# Reading the interface between a minibinder and an S49 family peptidase

## The chemical problem

The target is an S49 family peptidase from Methanonatronarchaeia, and the sequence shown may be one domain of it. The binder is a minibinder of 76 residues.

Target sequence: MDKVRENDRYKAVVFEINSPGGSPYKSKEIGDKIEEMDKFTVASIGEVGASGAYWIASACDLVLAEKLSTVGSIGTLSVRPDFSELLKKIGIEMDVESKGRYKEFGMPFTEPTEEEKEVREKVLNNINNMFKEHVQDNRNIKDDGDVFEGKVYLGDEALEVGLIDEIGGREEAIEACKKEIGKEELTVFDFSEKIGKGPSIKDLFK

Starting binder sequence: GETEYRILAIRDDDDDGELQAIEITARDDDDDGSIEVTMRSDGSDEEDIAERIREAIEQATDPIIQAVLQIALDLL

Co-folded model of the target and the binder:
């Protein structure tokens, strides 16, 4: 009972996002948690809210970006360098042993087989479909087919196609929260504590 | 800092009728490749601060700053 009341004290959350993206798995995990919140959520995209970062932002109730924000990049890619020709030219031959039919897939030392390409394509398609479905479930996209092809939009363009709700930043996001809760005053106390890694030599001179 | 996430968790304390917030910033520190986490709070019970956000979610570097510090530790 008390745990439920503590959660009820938090009425809204602003997620300020400045990121080109990240792991699809973790982006989806965060998005799922945002969707399950019983709170008003606002995404405030700074310079970049692309790919996995847009996955997260689009899970919010309200999505804001600036006119020059870059938004979208709804698509997936996989990059595999192929150094096999270079290695051959300098006289190096890689002798790879593995167990498991798929264990060597993705290695940069050998030319990819057609089976390897097919397996990787299936993985990319599955992830891409999850991303597309997530955005479609949360957004009313007004698009002719480019949104889900990995296109990047400036904020004004993103607004036109429905990727964001309003042009605005942190201040506008906070105002949306105040309006949703029905209060006009917000205090953020200036007490800061740095946490994370232990001290380094650099930290000792601060 | 190229990648930054900030959570502003906004609460309505019963006592004074105004909103208060806890702000947690998680950012990739470009200078030495480390992750920096900062918090701003009024010094209240969030001071065990969910045990220093579970010791900065075990010295996070990944992925997506350990799920944005486990979504600001399940919003305290």
């Amino acid at each position: 009972m008390d745990k439920v009341r503590e959660n009820d004290r938090y009425k809204a959350v602003v997620f300020e996002i400045n990121s080109p993206g990240g792991s699809p798995y973790k982006s989806k995990e965060i998005g799922d948690k945002i969707e399950e919140m019983d709170k008003f959520t606002v995404a405030s995209i700074g310079e970049v809210g692309a790919s996995g970062a847009y996955w997260i932002a689009s899970a919010c109730d309200l999505v804001l970006a600036e006119k020059l924000s870059t938004v979208g990049s709804i698509g997936t890619l996989s990059v595999r360098p192929d150094f096999s020709e270079l290695l051959k030219k300098i006289g190096i031959e890689m002798d790879v042993e593995s167990k498991g039919r798929y264990k060597e897939f993705g290695m940069p030392f050998t030319e990819p087989t057609e089976e390897e390409k097919e397996v990787r394509e299936k993985v990319l398609n599955n992830i891409n479909n999850m991303f597309k479905e997530h955005v479609q479930d949360n957004r009313n996209i007004k698009d002719d087919g480019d949104v889900f092809e990995g296109k990047v939009y400036l904020g004004d363009e993103a607004l036109e196609v429905g990727l964001i709700d309003e042009i605005g930043g942190r201040e506008e996001a906070i105002e949306a929260c105040k309006k949703e809760i029905g209060k006009e005053e917000l205090t953020v106390f200036d007490f800061s504590e740095k946490i994370g890694k232990g001290p380094s030599i650099k930290d000792l001179f601060k | 800092g190229e990648t930054e996430y900030r959570i502003l968790a906004i609460r309505d304390d019963d006592d004074d009728g105004e909103l208060q917030a806890i702000e947690i910033t998680a950012r990739d520190d470009d200078d030495d490749g480390s992750i920096e986490v900062t918090m701003r709070s009024d010094g209240s019970d969030e001071e065990d601060i969910a045990e220093r956000i579970r010791e900065a979610i075990e010295q996070a570097t990944d992925p997506i700053i350990q799920a944005v510090l486990q979504i600001a530790l399940d919003l305290l």

This site poses a mixed problem. The target offers two strands with exposed backbone, one around Val14 to Ser19 and one around Phe191 to Gly198. Between and beside them lie greasy side chains such as Phe189 and Ile195, the aromatic ring of Tyr10, and many positive charges, including Arg9, Lys183, Lys194 and Lys197. A binder must pair with backbone, cover grease and answer charge all at once. The starting design does this with its first and third strands, an acidic loop and a C-terminal segment.

All the structures and verdicts here come from computation; nothing has been measured, and whether any of these designs truly binds is unknown. Each variant is compared with the parent sequence, meaning the best design so far.

## The first turn and the third strand

Q: Could p.Glu18Val, in the loop after the first strand, give the binder a tighter hold on the target?

A: Yes, a tighter hold is predicted, and the substitution joins the parent sequence. Glu18 hydrogen-bonds to the target's Thr187; Val18 instead packs against Glu185 and Thr187. A nonpolar side chain probably suits this spot better than a charged one next to the target's own Glu185.

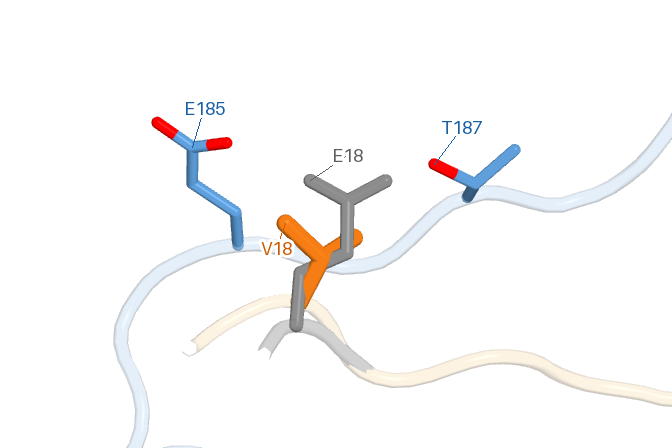
Close-up of p.Glu18Val, old side chain gray and new one orange, with the target's Glu185 and Thr187 in blue. Throughout, dashed lines are the polar contacts of just the one model drawn; the description keeps to bonds found in a majority of the models.

Q: Can you tell me whether p.Glu36Asp, on the third strand, improves or worsens binding to the target?

A: Neither; it is predicted to be neutral, and the parent sequence stands. Both side chains pack on the target's Lys194 and form a salt bridge with it. The shorter acid keeps the same charge, which likely explains the tie, although the binder's Arg52 loses its salt bridge with Glu193.

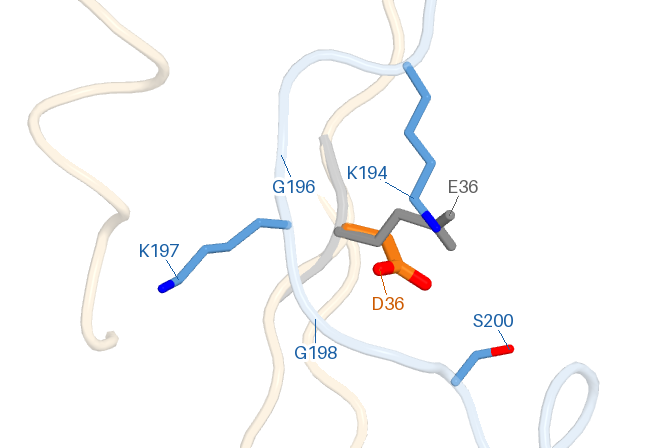
Close-up of p.Glu36Asp, with the target's Lys194, Gly196, Lys197, Gly198 and Ser200.

Q: What would you expect if p.Gly17Arg, in the loop beside Val18, were tested against the target?

A: Expect weaker binding, by prediction; the parent sequence is kept. Both Gly17 and Arg17 make only slight contact with the target's Lys183 and Glu185, so the long side chain earns little. Elsewhere, Val37 loses backbone pairing with Gly196, and Met39 and Ile53 lose packing on Ile195. Placing a positive charge near Lys183 may be part of the cost.

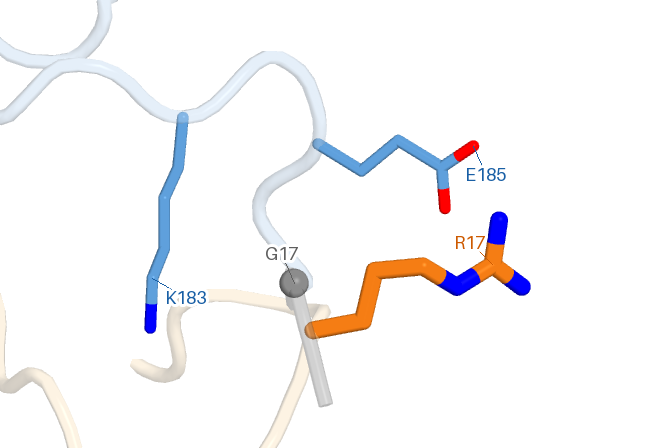
Close-up of p.Gly17Arg, with the target's Lys183 and Glu185.

## The acidic loop and the first strand

Q: Does the combination of p.Asp12Tyr, p.Ser34Tyr and p.Glu55Asp leave the target bound more firmly than the parent sequence does?

A: No, far less firmly, according to the model, and none of the three is kept. Asp12 pairs through its backbone with the target's Arg9, packs on Lys11 and forms a salt bridge with Lys183. Tyr12 keeps the pairing but offers Lys183 only a hydrogen bond and packing. Tyr34 adds packing on Lys194 to that on Lys197, while residue 55 has no steady contact either way. Losing a negative charge among lysines is a plausible cost, but the substitutions cannot be separated.

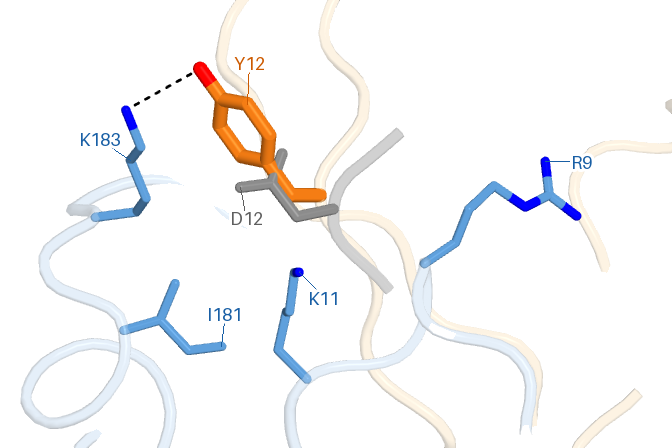
Close-up of p.Asp12Tyr, with the target's Arg9, Lys11, Ile181 and Lys183.

Q: Could p.Ala9Gln, on the first strand, give a tighter hold?

A: No, a much looser hold is predicted, so Ala9 stays. Ala9 packs on the target's Tyr10. With Gln9 the model settles on no reliable placement, so there are no new contacts to interpret. The likeliest reason is that a larger, polar side chain fits poorly where a small nonpolar one sits against the ring.

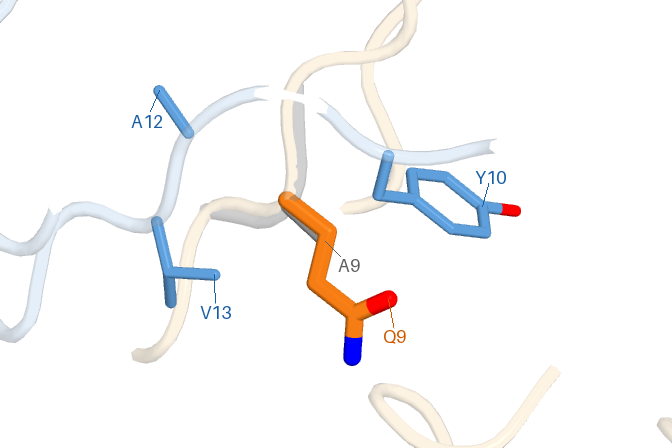
Close-up of p.Ala9Gln, with the target's Tyr10, Ala12 and Val13.

Q: Would p.Glu46Phe, in the loop after the third strand, improve or worsen binding?

A: It is predicted to worsen it, and Glu46 remains. Glu46 forms a salt bridge with the target's Arg9, and hydrogen-bonds to and packs on Tyr10. Phe46 gives these up to pack on Phe191. Gaining one greasy contact probably does not repay leaving Arg9 without its charged partner.

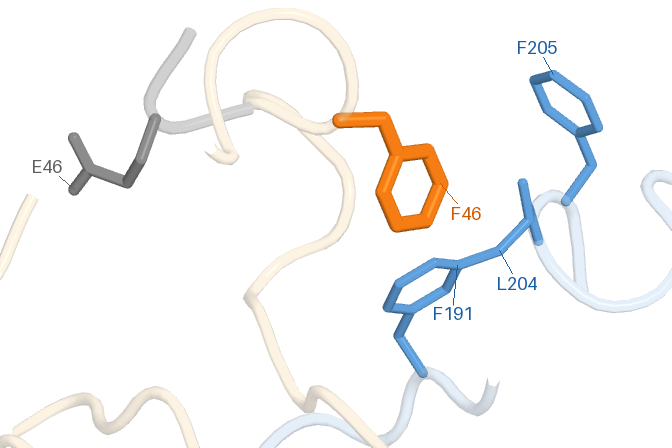
Close-up of p.Glu46Phe, the old binder laid onto the new pose, with the target's Phe191, Leu204 and Phe205.

## The second strand and its neighbours

Q: What would you expect if p.Asp42Ser, p.Asp48Glu and p.Val68Leu were applied together?

A: Expect stronger binding, by prediction; all three enter the parent sequence. Asp42 only grazes the target's Phe189, whereas Ser42 packs on it. Val68 is similarly marginal at Ile30, and Leu68 packs there. Residue 48 has no steady contact before or after. Less charge beside Phe189 and more nonpolar bulk near Ile30 both make sense, but the gain belongs to the set.

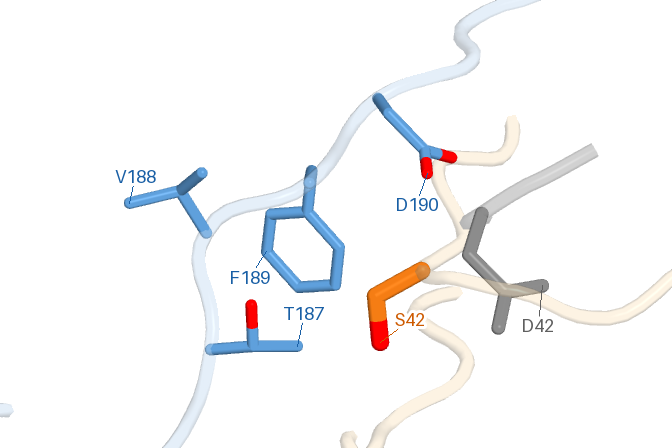
Close-up of p.Asp42Ser, with the target's Thr187, Val188, Phe189 and Asp190.

Q: Is the target bound more firmly after p.Gln20Val, on the second strand?

A: No, less firmly, the model suggests, and Gln20 is retained. Either side chain touches the target's Leu186 and Thr187 only lightly. The visible losses lie elsewhere: Arg11 gives up its hydrogen bond to Tyr10, and Asp12 its backbone pairing with Arg9 and its packing on Lys11. Why a change at position 20 should disturb them is not clear from the contacts.

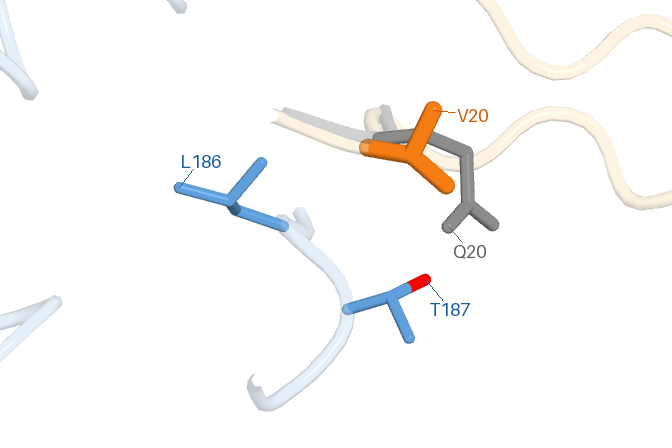
Close-up of p.Gln20Val, with the target's Leu186 and Thr187.

Q: Could p.Ile22Val, two residues along, tighten the hold?

A: No, the hold is predicted to stay similar, and the parent sequence is unchanged. Ile22 lightly touches the target's Tyr10, and Val22 packs on it. Some backbone pairing is lost on the third strand, from Ile35 to Gly198 and from Val37 to Gly196, while Ile49 gains packing on Phe191. Both side chains are nonpolar, which may be all the ring requires.

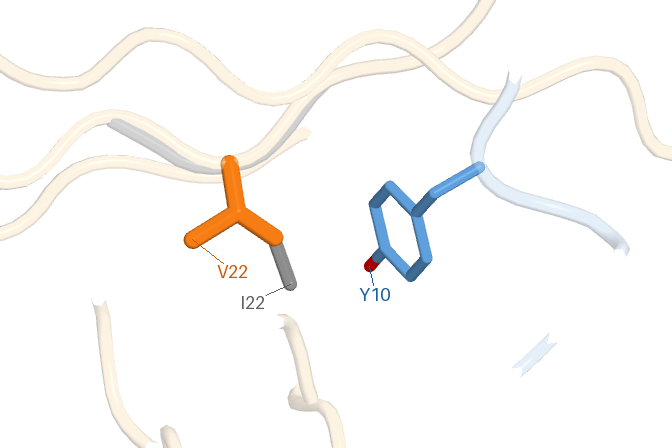
Close-up of p.Ile22Val, with the target's Tyr10.

Q: Can you tell me whether p.Gln20Val combined with p.Ile64Val, the latter in the C-terminal segment, improves or worsens binding?

A: It worsens it greatly, by prediction, and neither is kept. Ile64 packs on the target's Gly22, Lys26, Ser27, Ile30 and Ile56; the smaller Val64 keeps only Gly22, Lys26 and Ile30. Val20 has no steady contact, and the Arg11 and Asp12 contacts lost with p.Gln20Val alone vanish again. Reduced nonpolar cover at position 64 may add to the harm, though that substitution is never isolated.

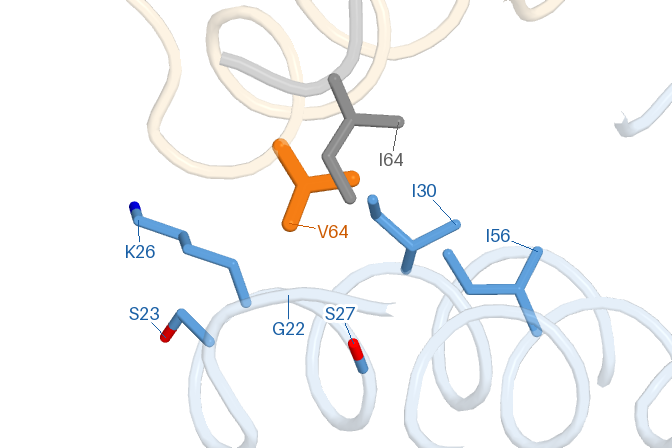
Close-up of p.Ile64Val, with the target's Gly22, Ser23, Lys26, Ser27, Ile30 and Ile56.

Q: What would you expect from p.Asp29Gln, at the far end of the second strand?

A: Expect roughly unchanged binding, in the model's view; Asp29 stays. Its salt bridge with the target's Lys197 shrinks to a glancing touch by Gln29, and Ser34 stops packing on the same lysine. That charge pair apparently contributes little to the predicted hold.

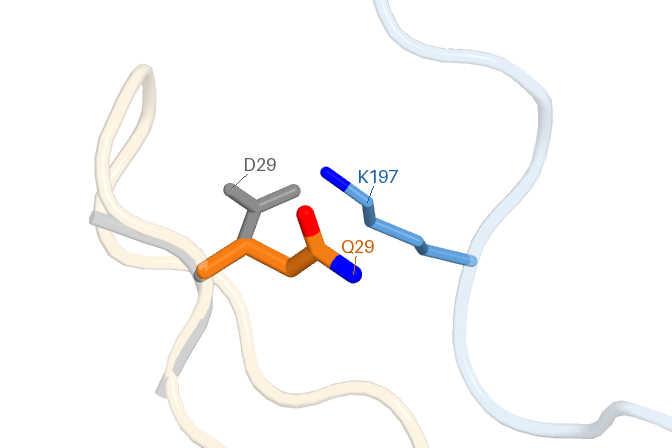
Close-up of p.Asp29Gln, with the target's Lys197.

## The C-terminal segment and the strand core

Q: Do p.Glu55Val and p.Leu75Ser together leave the target bound more firmly?

A: No, far less firmly, as predicted, and both are dropped. Leu75, near the C-terminus, packs on the target's Val13, Met37 and Lys39; Ser75 holds no steady contact. Residue 55 goes from a slight touch on Ile195 to nothing steady. Swapping a greasy side chain for a small polar one is the likelier cause, but the pair is not separated.

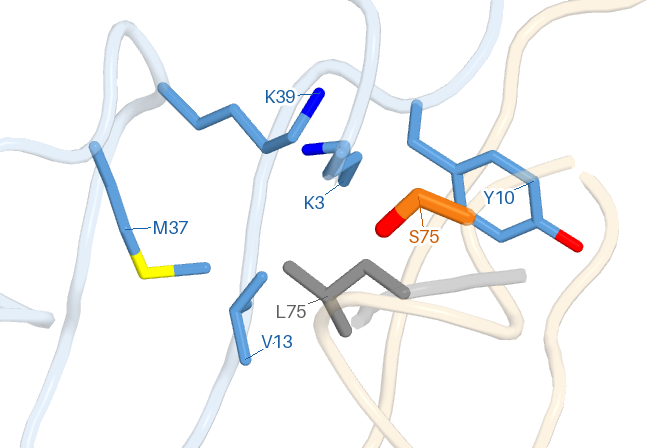
Close-up of p.Leu75Ser, with the target's Lys3, Tyr10, Val13, Met37 and Lys39.

Q: Could p.Met39Arg, in the middle of the third strand, give a tighter hold?

A: No, a much looser one is predicted, so Met39 remains. Met39 packs on the target's Phe191 and Ile195 and pairs through its backbone with Glu193. Arg39 gains a salt bridge with Glu193, but its pairing shifts to Ser192 and the greasy packing disappears. A charged side chain probably cannot replace a nonpolar one between these two residues.

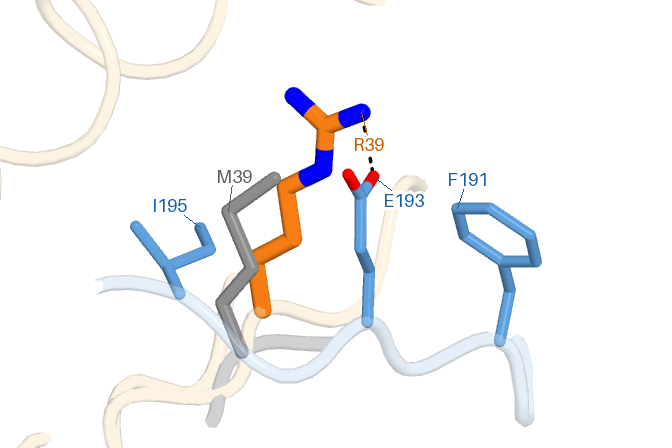
Close-up of p.Met39Arg, with the target's Phe191, Glu193 and Ile195.

Q: Does p.Ala60Val, in the C-terminal segment, improve or worsen binding?

A: It improves it, by prediction, and Val60 is carried forward. Ala60 has no steady contact; Val60 just reaches the target's Gly198 and Pro199. Slightly more nonpolar bulk may help, but so light a touch explains the gain only weakly, especially as Leu76 loses a backbone hydrogen bond to Asn7.

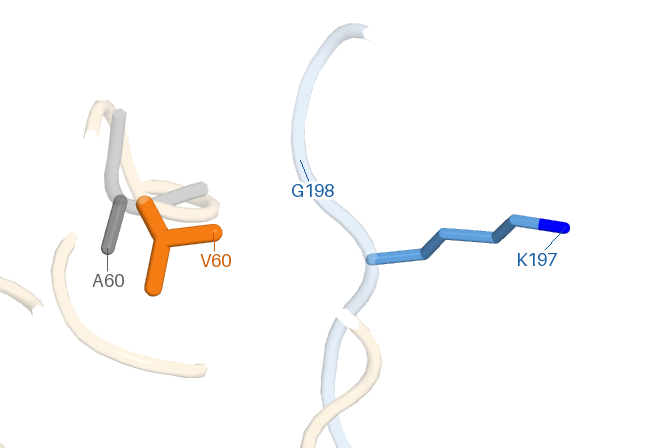
Close-up of p.Ala60Val, with the target's Lys197 and Gly198.

## The start of the first strand

Q: What would you expect if p.Glu2Val were applied near the N-terminus?

A: Expect roughly unchanged binding, by prediction, and the parent sequence keeps Glu2. Either residue hydrogen-bonds through its backbone to the target's Asn18. Because that contact does not rely on the side chain, the tie is unsurprising.

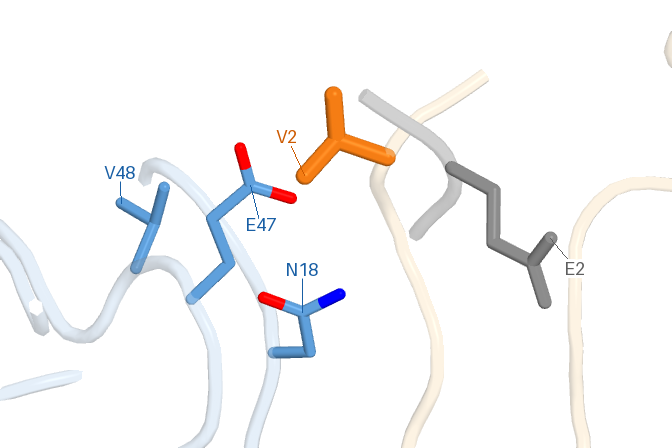
Close-up of p.Glu2Val, with the target's Asn18, Glu47 and Val48.

Q: Is the hold firmer with p.Glu4Thr on the first strand and p.Asp28Arg on the second?

A: Yes, firmer, the model predicts, and both join the parent sequence. Residue 4 pairs with the target's Asn18 through its backbone before and after, and residue 28 has no steady contact in either case. Asp32 gains backbone pairing with Ile201, while Asp29 and Asp32 lose salt bridges with Lys197. These contacts do not settle why the pair helps, or which member matters.

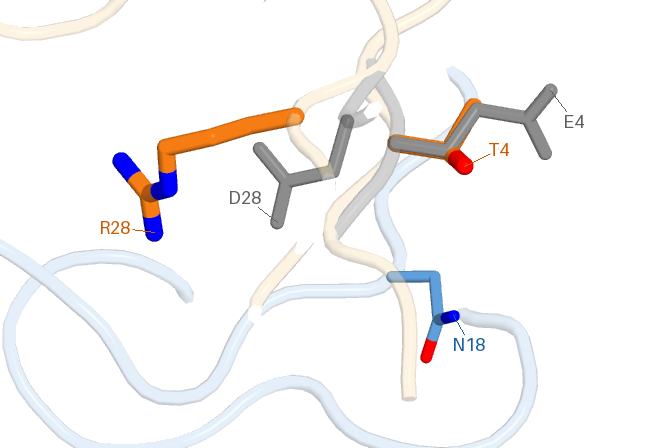
Close-up of p.Glu4Thr and p.Asp28Arg, with the target's Asn18.

## Both edges of the interface together

Q: Could p.Arg11Met, p.Leu19Pro and p.Gln59Thr together tighten the hold?

A: No, a looser hold is predicted, and all three are set aside. Met11 still packs on the target's Arg9 and Tyr10 but loses the hydrogen bond to Tyr10. Pro19 drops its packing on Lys178 and its backbone pairing with Glu185, though it still pairs with Thr187. Thr59 loses the side-chain hydrogen bond that Gln59 makes to the backbone of Lys197. Proline is generally a poor backbone partner, so it may contribute, but the blame cannot be divided.

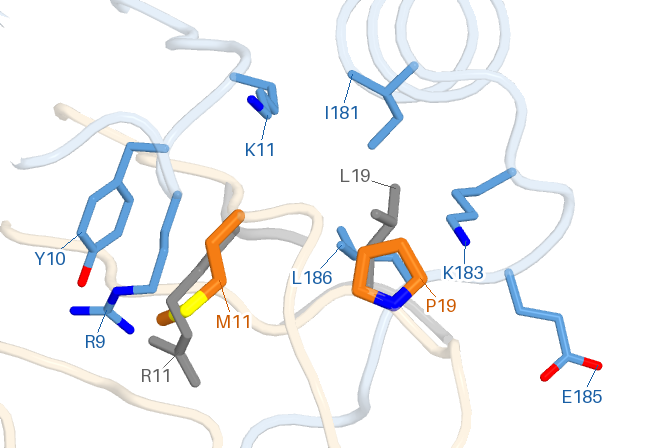
Close-up of p.Leu19Pro and p.Arg11Met, with the target's Arg9, Tyr10, Lys11, Ile181, Lys183, Glu185 and Leu186.

Q: Would p.Asp12Trp, p.Glu36Asp and p.Met39Ser improve or worsen binding?

A: They are predicted to worsen it, and the parent sequence stands. Trp12 packs on the target's Lys183 and Leu186 but loses the salt bridge with Lys183, the pairing with Arg9 and the packing on Lys11. The binder also shifts on the target: Asp36 no longer reaches Lys194, and Ser39 merely grazes Gly196. Lost charge at position 12 and lost grease at position 39 are both plausible causes, not separable here.

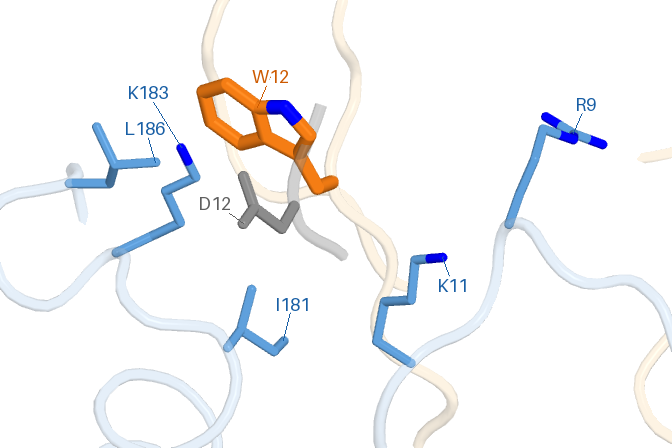
Close-up of p.Asp12Trp, with the target's Arg9, Lys11, Ile181, Lys183 and Leu186.

## What this target wants from a binder

The overall best design carries p.Glu4Thr, p.Glu18Val, p.Asp28Arg, p.Asp42Ser, p.Asp48Glu, p.Ala60Val and p.Val68Leu, and is predicted to bind far better than the start.

Final binder sequence: GETTYRILAIRDDDDDGVLQAIEITARRDDDDGSIEVTMRSSGSDEEEIAERIREAIEQVTDPIIQALLQIALDLL

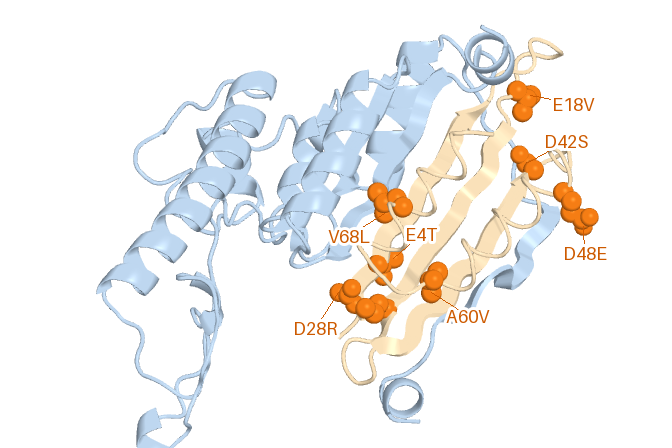
The whole final complex, target pale blue and binder pale orange, with side chains that differ from the start as orange spheres.

The predictions favor a binder that pairs its first strand with the target's Val14 to Asn18 region and its third with Phe191 to Gly198. On that framework, position 39 wants a nonpolar side chain against Phe191 and Ile195, and position 9 a small one against Tyr10. Valine is favored at 18, and either isoleucine or valine serves at 22. Nonpolar bulk at 64, 68 and 75 also looks useful, though each was tested only alongside other changes.

Charge matters by location. Glu46 appears valuable opposite Arg9, and an acid at 36 suits Lys194, with either length acceptable when changed alone. Asp12 seems worth keeping near Lys183, since both aromatic replacements came in losing combinations. The salt bridge from Asp29 to Lys197 looks expendable.

The predictions advise against arginine at 17 or 39, glutamine at 9, and valine at 20, even though the contacts leave that last preference unexplained.